The target was small ribosomal subunit protein eS24 from a Candidatus Diapherotrites archaeon. The site was a stretch of beta strands and an adjoining loop, where acidic side chains lay among hydrophobic and basic ones.

Target sequence: MNMELEIEGRHKNMLLHREEINFEILNVKKTPSRAEVRAKIAGSLGVNEELVMVDEIDHEFGSTRIVGFAKKYDSVEDLKRIESTHMRKRHGEQIEEKKKDEEKK

The binder was a 117-residue nanobody, numbered here sequentially along the chain rather than by an antibody scheme.

Starting sequence: EVQLVESGGGLVQPGGSLRLSCAASGGTDDNSSMGWFRQAPGKEREFVAAIRLRFQTPAYADSVKGRFTISADNSKNTAYLQMNSLKPEDTAVYYCAKKAFRGAPDWGQGTLVTVSS

Predicted complex (target, then binder):
């Protein structure tokens, strides 16, 4: 699959230590996975994908274009402090089966 | 709720041009998209073009790239489709659509474009 990604806008959020990115993916024949979109955005930005979170996507009119919103953090520490556990798991992070342990700290 | 009214359809010879307009009432959120679809007799409705209003970024079906241009005037809540180098296979009812990000689309009533000599 050859995704054509275009960055529509970038905005630095100094309070959250991240760039907020509006993007589109053109000529989509099948819905790409969140991981595929994450990797493509990271490649376009020239950064490690661990710094990138894909937040929201929309299949514009159910058409051949996907539009969305992503975040590129300044550091992994900033990302882990700010992003929810749910969102991090949606990006493949192993956070696991020990949910009860969340309270200990 | 958004109401959409298309205009500008008609009969044109191959190689000719038409400009479609779609005026929307309501829904002035610039995080919306407007677009055009078309449906020829006996066929499924197909995507033609879309534009993100906030960023003015267009997208086109392969069959119309280079011939059609979508644009929008946010101050008039109106999208336009400039159709050049028209071919008989462009004959269809053209529908305007508008949707908010992650929302359901609203559709217009359609305007007929016939390309025939």
């Amino acid at each position: 699959m050859n995704m054509e990604l275009e960055i529509e806008g970038r905005h630095k959020n100094m309070l959250l230590h991240r760039e907020e990115i509006n993007f589109e993916i053109l000529n989509v024949k099948k819905t790409p996975s969140r991981a595929e979109v994450r990797a493509k955005i990271a490649g376009s930005l020239g950064v490690n994908e661990e710094l990138v979170m894909v937040d929201e996507i929309d299949h514009e009119f159910g058409s051949t274009r996907i539009v969305g919103f992503a975040k590129k953090y300044d550091s992994v520490e900033d990302l882990k402090r700010i992003e929810s556990t749910h969102m991090r798991k949606r990006h493949g992070e192993q956070i696991e089966e020990k949910k009860k342990d969340e309270e200990k700290k | 709720e958004v109401q959409l009214v298309e205009s500008g359809g008609g009969l044109v010879q191959p190689g000719g041009s038409l400009r479609l307009s779609c005026a929307a009432s309501g829904g002035t959120d610039d995080n919306s998209s407007m677009g055009w679809f078309r449906q020829a007799p006996g066929k499924e409705r197909e995507f033609v073009a879309a534009i993100r209003l906030r960023f003015q970024t267009p997208a086109y079906a392969d069959s119309v790239k280079g011939r059609f241009t979508i644009s929008a005037d946010n101050s008039k809540n109106t999208a336009y489709l400039q159709m050049n180098s028209l071919k008989p296979e462009d004959t269809a009812v053209y529908y305007c659509a508008k949707k908010a990000f992650r929302g359901a689309p609203d559709w217009g009533q359609g305007t007929l474009v016939t390309v025939s000599s």

All structures and binding effects below were computed, and none was measured at the bench. Each round was compared with the baseline, meaning the best design up to that point.

## Round 1: position 57

With threonine 57 to isoleucine in CDR2, the binder was predicted to bind worse. Threonine had hydrogen-bonded to the target's Glu8, while its backbone bonded to the target's Arg65. Isoleucine lacks the hydroxyl, which may have mattered in this starting context, but the variant gave no reliable binding arrangement to inspect. It was dropped.

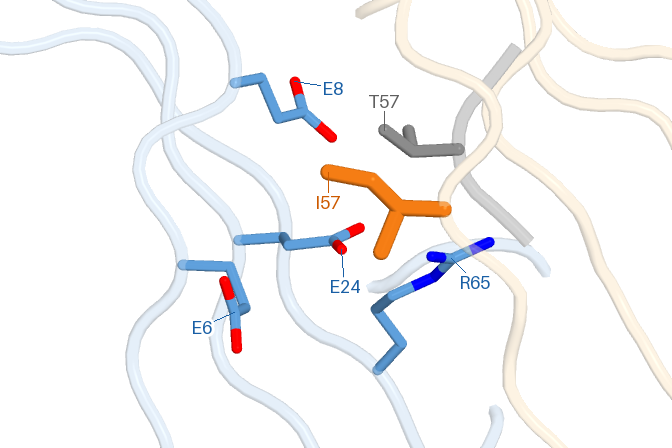
Threonine 57 to isoleucine near target Glu8 and Arg65, with the old side chain gray, the new one orange and target residues blue. Each close-up shows one of several predicted models, with close polar atoms joined by dashes; a bond that most other predictions lack is treated as absent in the text.

## Round 2: position 59

Alanine 59 to leucine, also in CDR2, was expected to leave the binder holding on more tightly. Alanine had touched only the target's Arg65, whereas leucine reached Thr64 as well. The extra nonpolar surface seemed to outweigh some lost packing between binder Thr57 and target Glu8. This became the baseline.

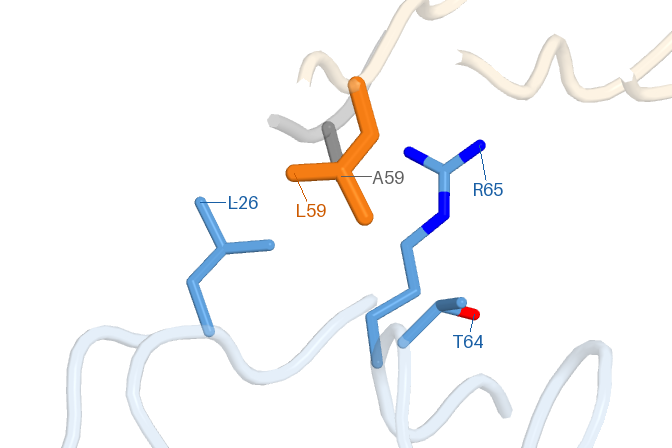
Alanine 59 to leucine beside target Leu26, Thr64 and Arg65.

## Round 3: position 54

For arginine 54 to tryptophan in CDR2, predicted binding was weaker than the baseline's. Arginine had only grazed the target's Asn22, and tryptophan made no lasting contact. So small a change in contacts did not really explain the loss. Arginine stayed.

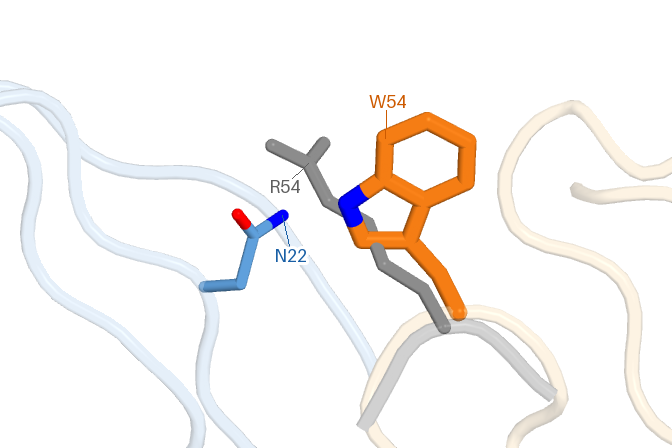
Arginine 54 to tryptophan near target Asn22.

## Round 4: positions 52 and 105

Here was the deal with arginine 52 to tyrosine in CDR2 plus proline 105 to valine in CDR3: predicted binding was far worse, with no dependable pose. Arg52 had formed a salt bridge with target Glu8 and leaned on Val67, while Pro105 had rested against target Phe61. Losing the charge pair was a plausible cause, though the mutations were not separated. Neither was kept.

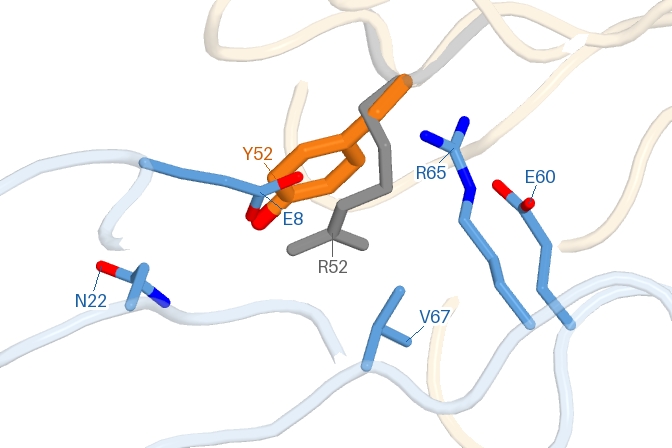
Arginine 52 to tyrosine, overlaid on the earlier pose, near target Glu8, Arg65 and Val67.

## Round 5: position 102

With arginine 102 to glycine installed in CDR3, the binder was predicted to be about equivalent. Arginine had made a salt bridge to target Glu56 and a hydrogen bond to the backbone of target Ile57. Glycine retained only the main-chain bond to target Asp58.

New contacts may have compensated: binder Lys99 engaged target His59 and Glu60, and binder Thr57 again nestled against target Glu8. The baseline stood.

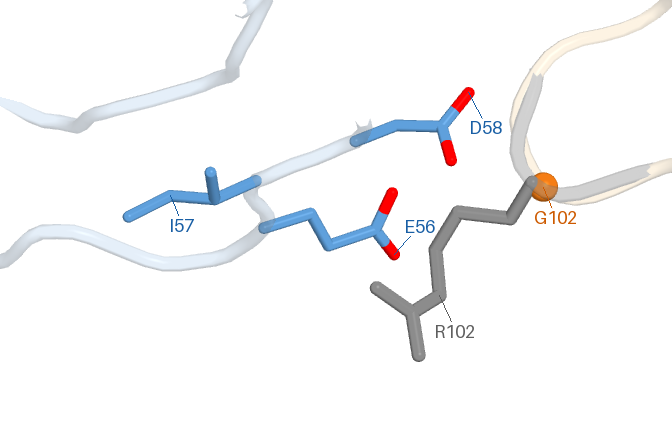
Arginine 102 to glycine beside target Glu56, Ile57 and Asp58.

## Round 6: positions 55 and 101

Phenylalanine 55 to leucine plus phenylalanine 101 to tyrosine, against the baseline: predicted to be much weaker, with no trustworthy pose. In CDR2, Phe55 had covered target Glu8, Gly9 and Asn22. In CDR3, Phe101 had lain across target Glu56 to Asp58, Val67 and Gly68. Losing the first ring or adding a hydroxyl to the second could have spoiled the fit. Both mutations were discarded.

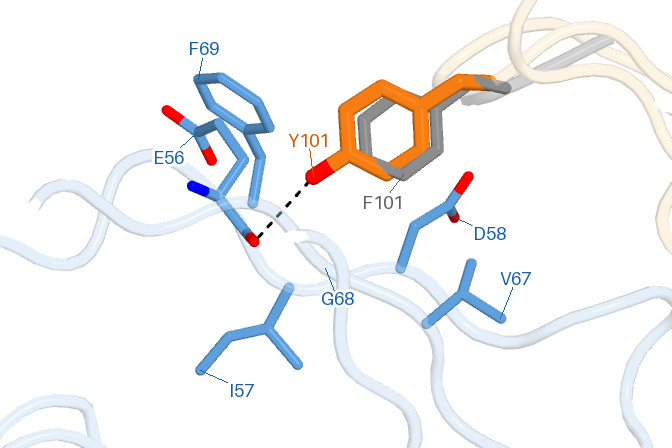
Phenylalanine 101 to tyrosine among target Glu56, Ile57, Asp58, Val67 and Gly68.

## Round 7: position 105

With proline 105 to glycine, the binder was predicted to bind about the same. Proline's contact with target Phe61 disappeared at no evident cost, perhaps because binder Phe37, Ala50 and Ala97 also surrounded that ring. This pointed suspicion for round 4 toward position 52, although valine was never tested alone. Proline stayed.

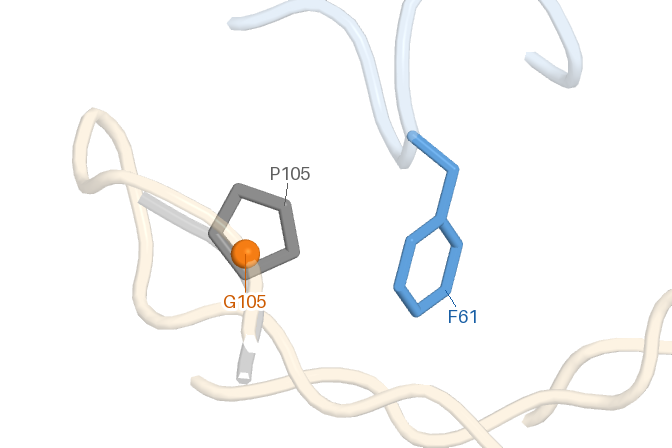
Proline 105 to glycine next to target Phe61.

## Round 8: positions 59 and 101

Leucine 59 to aspartate with phenylalanine 101 to isoleucine left the modelled binding far looser, and the binder could not be placed reliably. Aspartate put a charge where leucine had met target Thr64 and Arg65. Isoleucine replaced the flat ring over target Val67 and Gly68 with a branched chain. Either could have cost packing, and neither was retained.

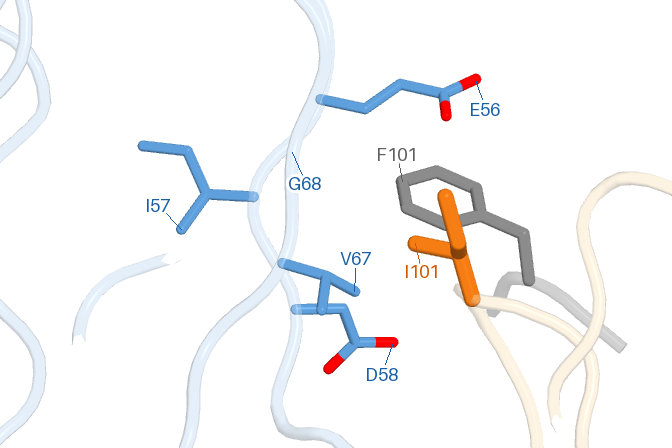
Phenylalanine 101 to isoleucine near target Ile57, Val67 and Gly68.

## Round 9: positions 55 and 102

For phenylalanine 55 to tyrosine with arginine 102 to leucine, computed binding was stronger than the baseline's. Tyr55 preserved the ring's contacts with target Glu8, Gly9 and Asn22. Leu102 gave up arginine's side-chain polar bonds but still lay against target Glu56 and Asp58, keeping the backbone bond to the latter. Binder Lys99 also gained contact with target Glu60.

As in round 5, the salt bridge looked dispensable, plausibly because exposed charge pairs compete with water. Neither mutation could be credited alone, and both entered the baseline.

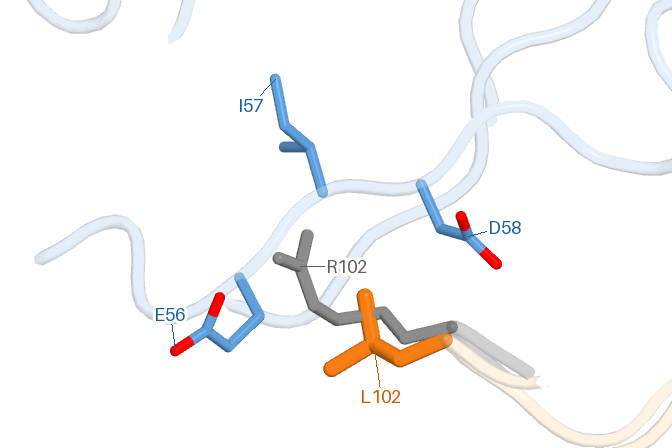
Arginine 102 to leucine beside target Glu56, Ile57 and Asp58.

## Round 10: position 99

The story with lysine 99 to phenylalanine in CDR3 was far worse predicted binding and no credible pose. Lysine had paired with the charge of target Asp58 while lying along Glu60 and Phe61. A rigid, neutral ring could not supply that salt bridge and may have crowded the loop. Lysine stayed.

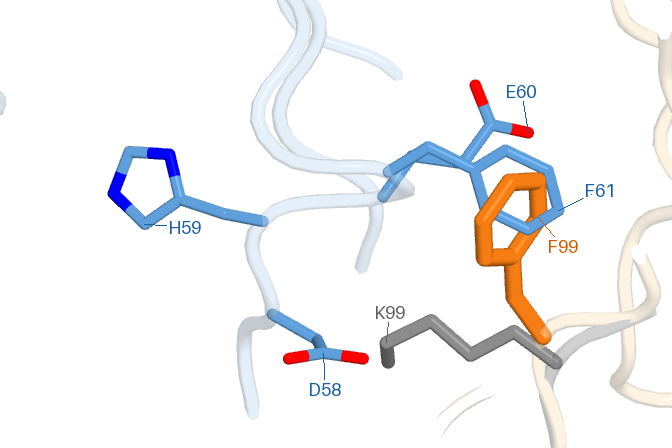
Lysine 99 to phenylalanine, overlaid on the earlier pose, near target Asp58, His59, Glu60 and Phe61.

## Round 11: position 57

With threonine 57 to isoleucine installed on the current baseline, the binder was predicted to be superior. The hydrogen bond to target Glu8 vanished, but isoleucine still pressed against that residue and kept the backbone bond to target Arg65. It was carried forward.

The same mutation had hurt in round 1, before the binder had Tyr55, Leu59 and Leu102. Perhaps those changes seated CDR2 well enough for nonpolar bulk to replace the hydroxyl, though the contacts did not settle this.

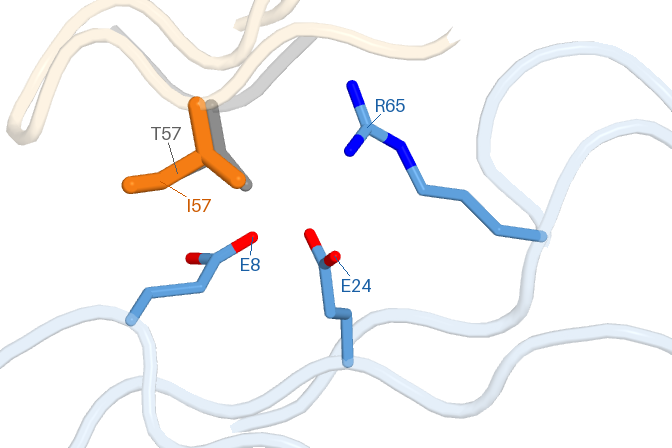
Threonine 57 to isoleucine near target Glu8, Glu24 and Arg65.

## Round 12: positions 33 and 54

Serine 33 to glutamine plus arginine 54 to glycine, versus the baseline: predicted to be much weaker, with the pose uncertain. Ser33 in CDR1 had hydrogen-bonded to target Glu60 and touched Phe61, while Arg54 by now had a hydrogen bond to target Asn22. Glutamine may have been too long, or glycine may have loosened CDR2 while removing that bond. Both were dropped.

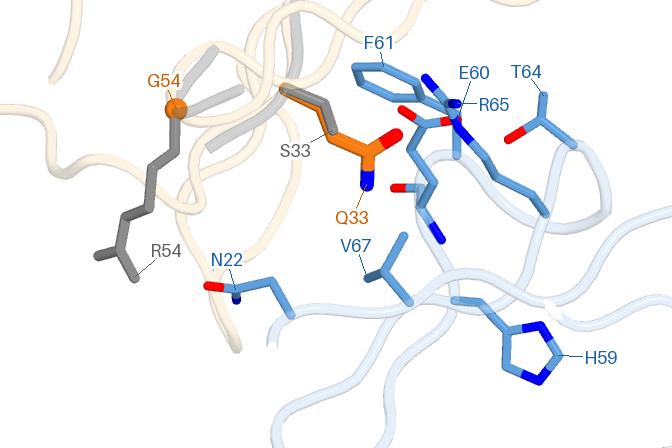
Serine 33 to glutamine and arginine 54 to glycine, overlaid on the earlier pose, near target Asn22, Glu60 and Phe61.

## Round 13: positions 52 and 55

With arginine 52 to lysine and tyrosine 55 to arginine, the binder was predicted to bind far worse, and no convincing pose emerged. Lysine kept the charge but lacked the flat guanidinium group of Arg52, which had paired with target Glu8 beside Arg65 and Val67. Position 55 lost its ring over target Gly9. The blame could not be divided, and the baseline held.

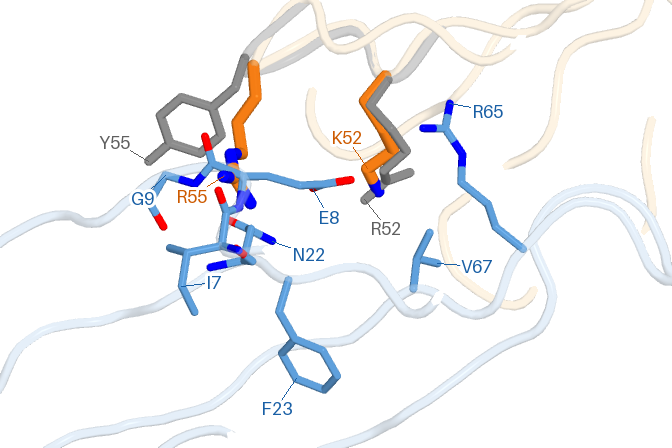
Arginine 52 to lysine and tyrosine 55 to arginine, overlaid on the earlier pose, near target Glu8, Gly9, Asn22 and Val67.

## Round 14: positions 33 and 98

Serine 33 to arginine with lysine 98 to phenylalanine greatly weakened the computed binding, leaving no dependable pose. Lys98 in CDR3 had merely brushed target Phe61, whereas Ser33 had sat against both it and Glu60. Arginine might have suited that acid in charge yet been too large, echoing round 12, but position 98 could also have been responsible. Neither mutation was kept.

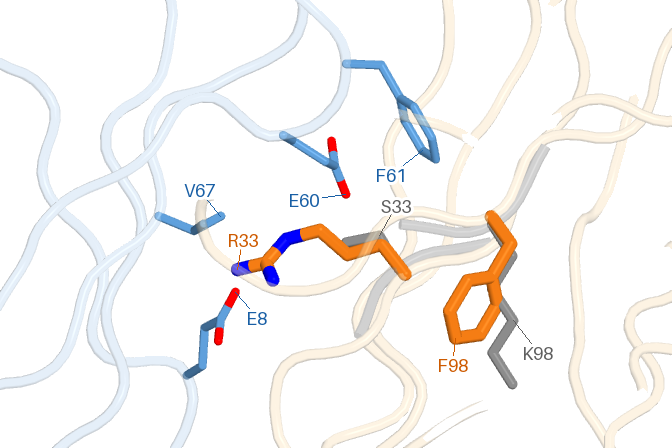
Serine 33 to arginine and lysine 98 to phenylalanine, overlaid on the earlier pose, near target Glu60 and Phe61.

## Round 15: position 104

For alanine 104 to leucine in CDR3, predicted binding was on par with the baseline's. Neither side chain touched the target consistently, so the added bulk apparently had nothing to grip. Alanine stayed.

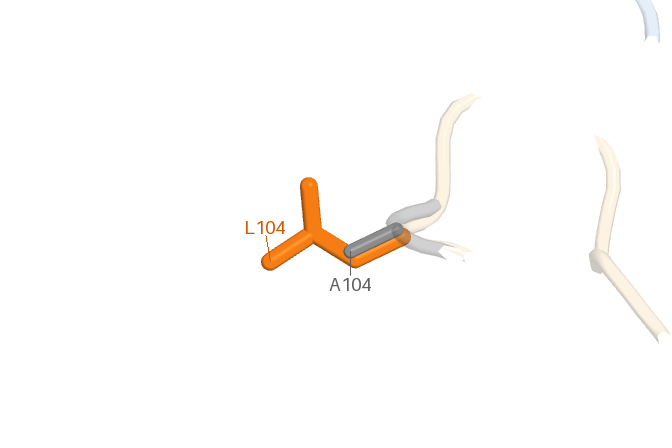
Alanine 104 to leucine, with no target residue close enough to draw.

## Round 16: position 28

As for threonine 28 to serine in CDR1, predicted binding came out about the same. The mutation removed a methyl group at a position with no persistent target contact before or after. The baseline was unchanged.

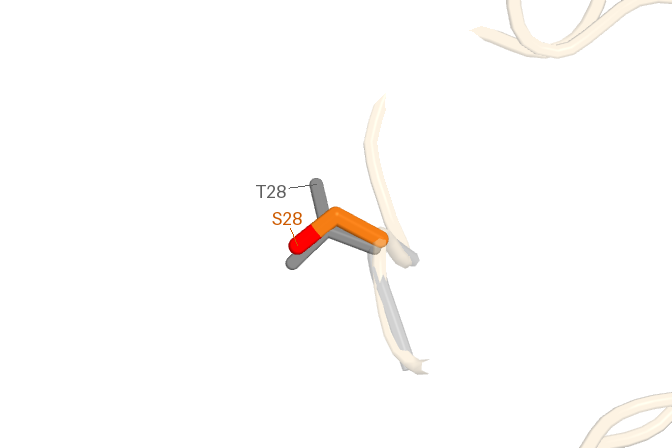
Threonine 28 to serine, with no target residue within drawing range.

## Round 17: position 52

With arginine 52 to histidine installed, the binder was predicted to be far inferior and had no reliable pose. Histidine is shorter and mostly neutral, so it likely could not reproduce the salt bridge to target Glu8 or the packing against Arg65 and Val67. This round isolated the position, supporting the suspicion that losing Arg52 had contributed in rounds 4 and 13. Arginine stayed.

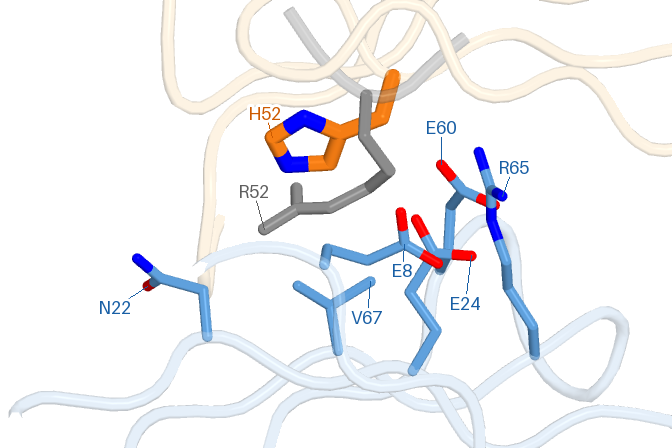
Arginine 52 to histidine, with target Glu8, Arg65 and Val67 among the residues drawn.

## The design and its target

The best design came from round 11 and differed from the start at Tyr55, Ile57, Leu59 and Leu102. It was predicted to bind far better than the starting nanobody, with moderate confidence in the modelled interface.

Final sequence: EVQLVESGGGLVQPGGSLRLSCAASGGTDDNSSMGWFRQAPGKEREFVAAIRLRYQIPLYADSVKGRFTISADNSKNTAYLQMNSLKPEDTAVYYCAKKAFLGAPDWGQGTLVTVSS

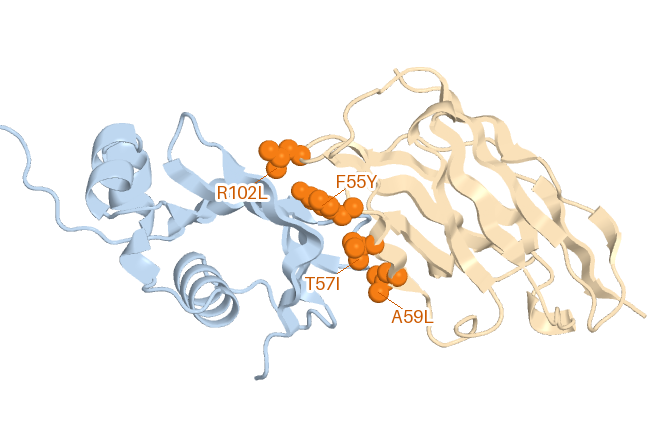
The final complex, with the target pale blue, the binder pale orange and side chains changed from the start as orange spheres.

The predictions favored keeping the binder's positive anchors, Arg52 against target Glu8 and Lys99 against target Asp58. Around these they favored nonpolar packing: leucine at binder position 59 over target Thr64 and Arg65, and isoleucine at 57, though only in the improved background. Binder position 102 needed no charge, and its backbone bond to target Asp58 persisted with each residue tried.

On evidence from paired mutations only, the predictions also favored an aromatic ring at binder position 55, phenylalanine at 101 and a small serine at 33 beside target Glu60 and Phe61. The tested changes at binder positions 28 and 104, and glycine at 105, offered little. What the predictions disfavored was replacing Arg54 with tryptophan and, most clearly, trading either charged anchor for an uncharged ring.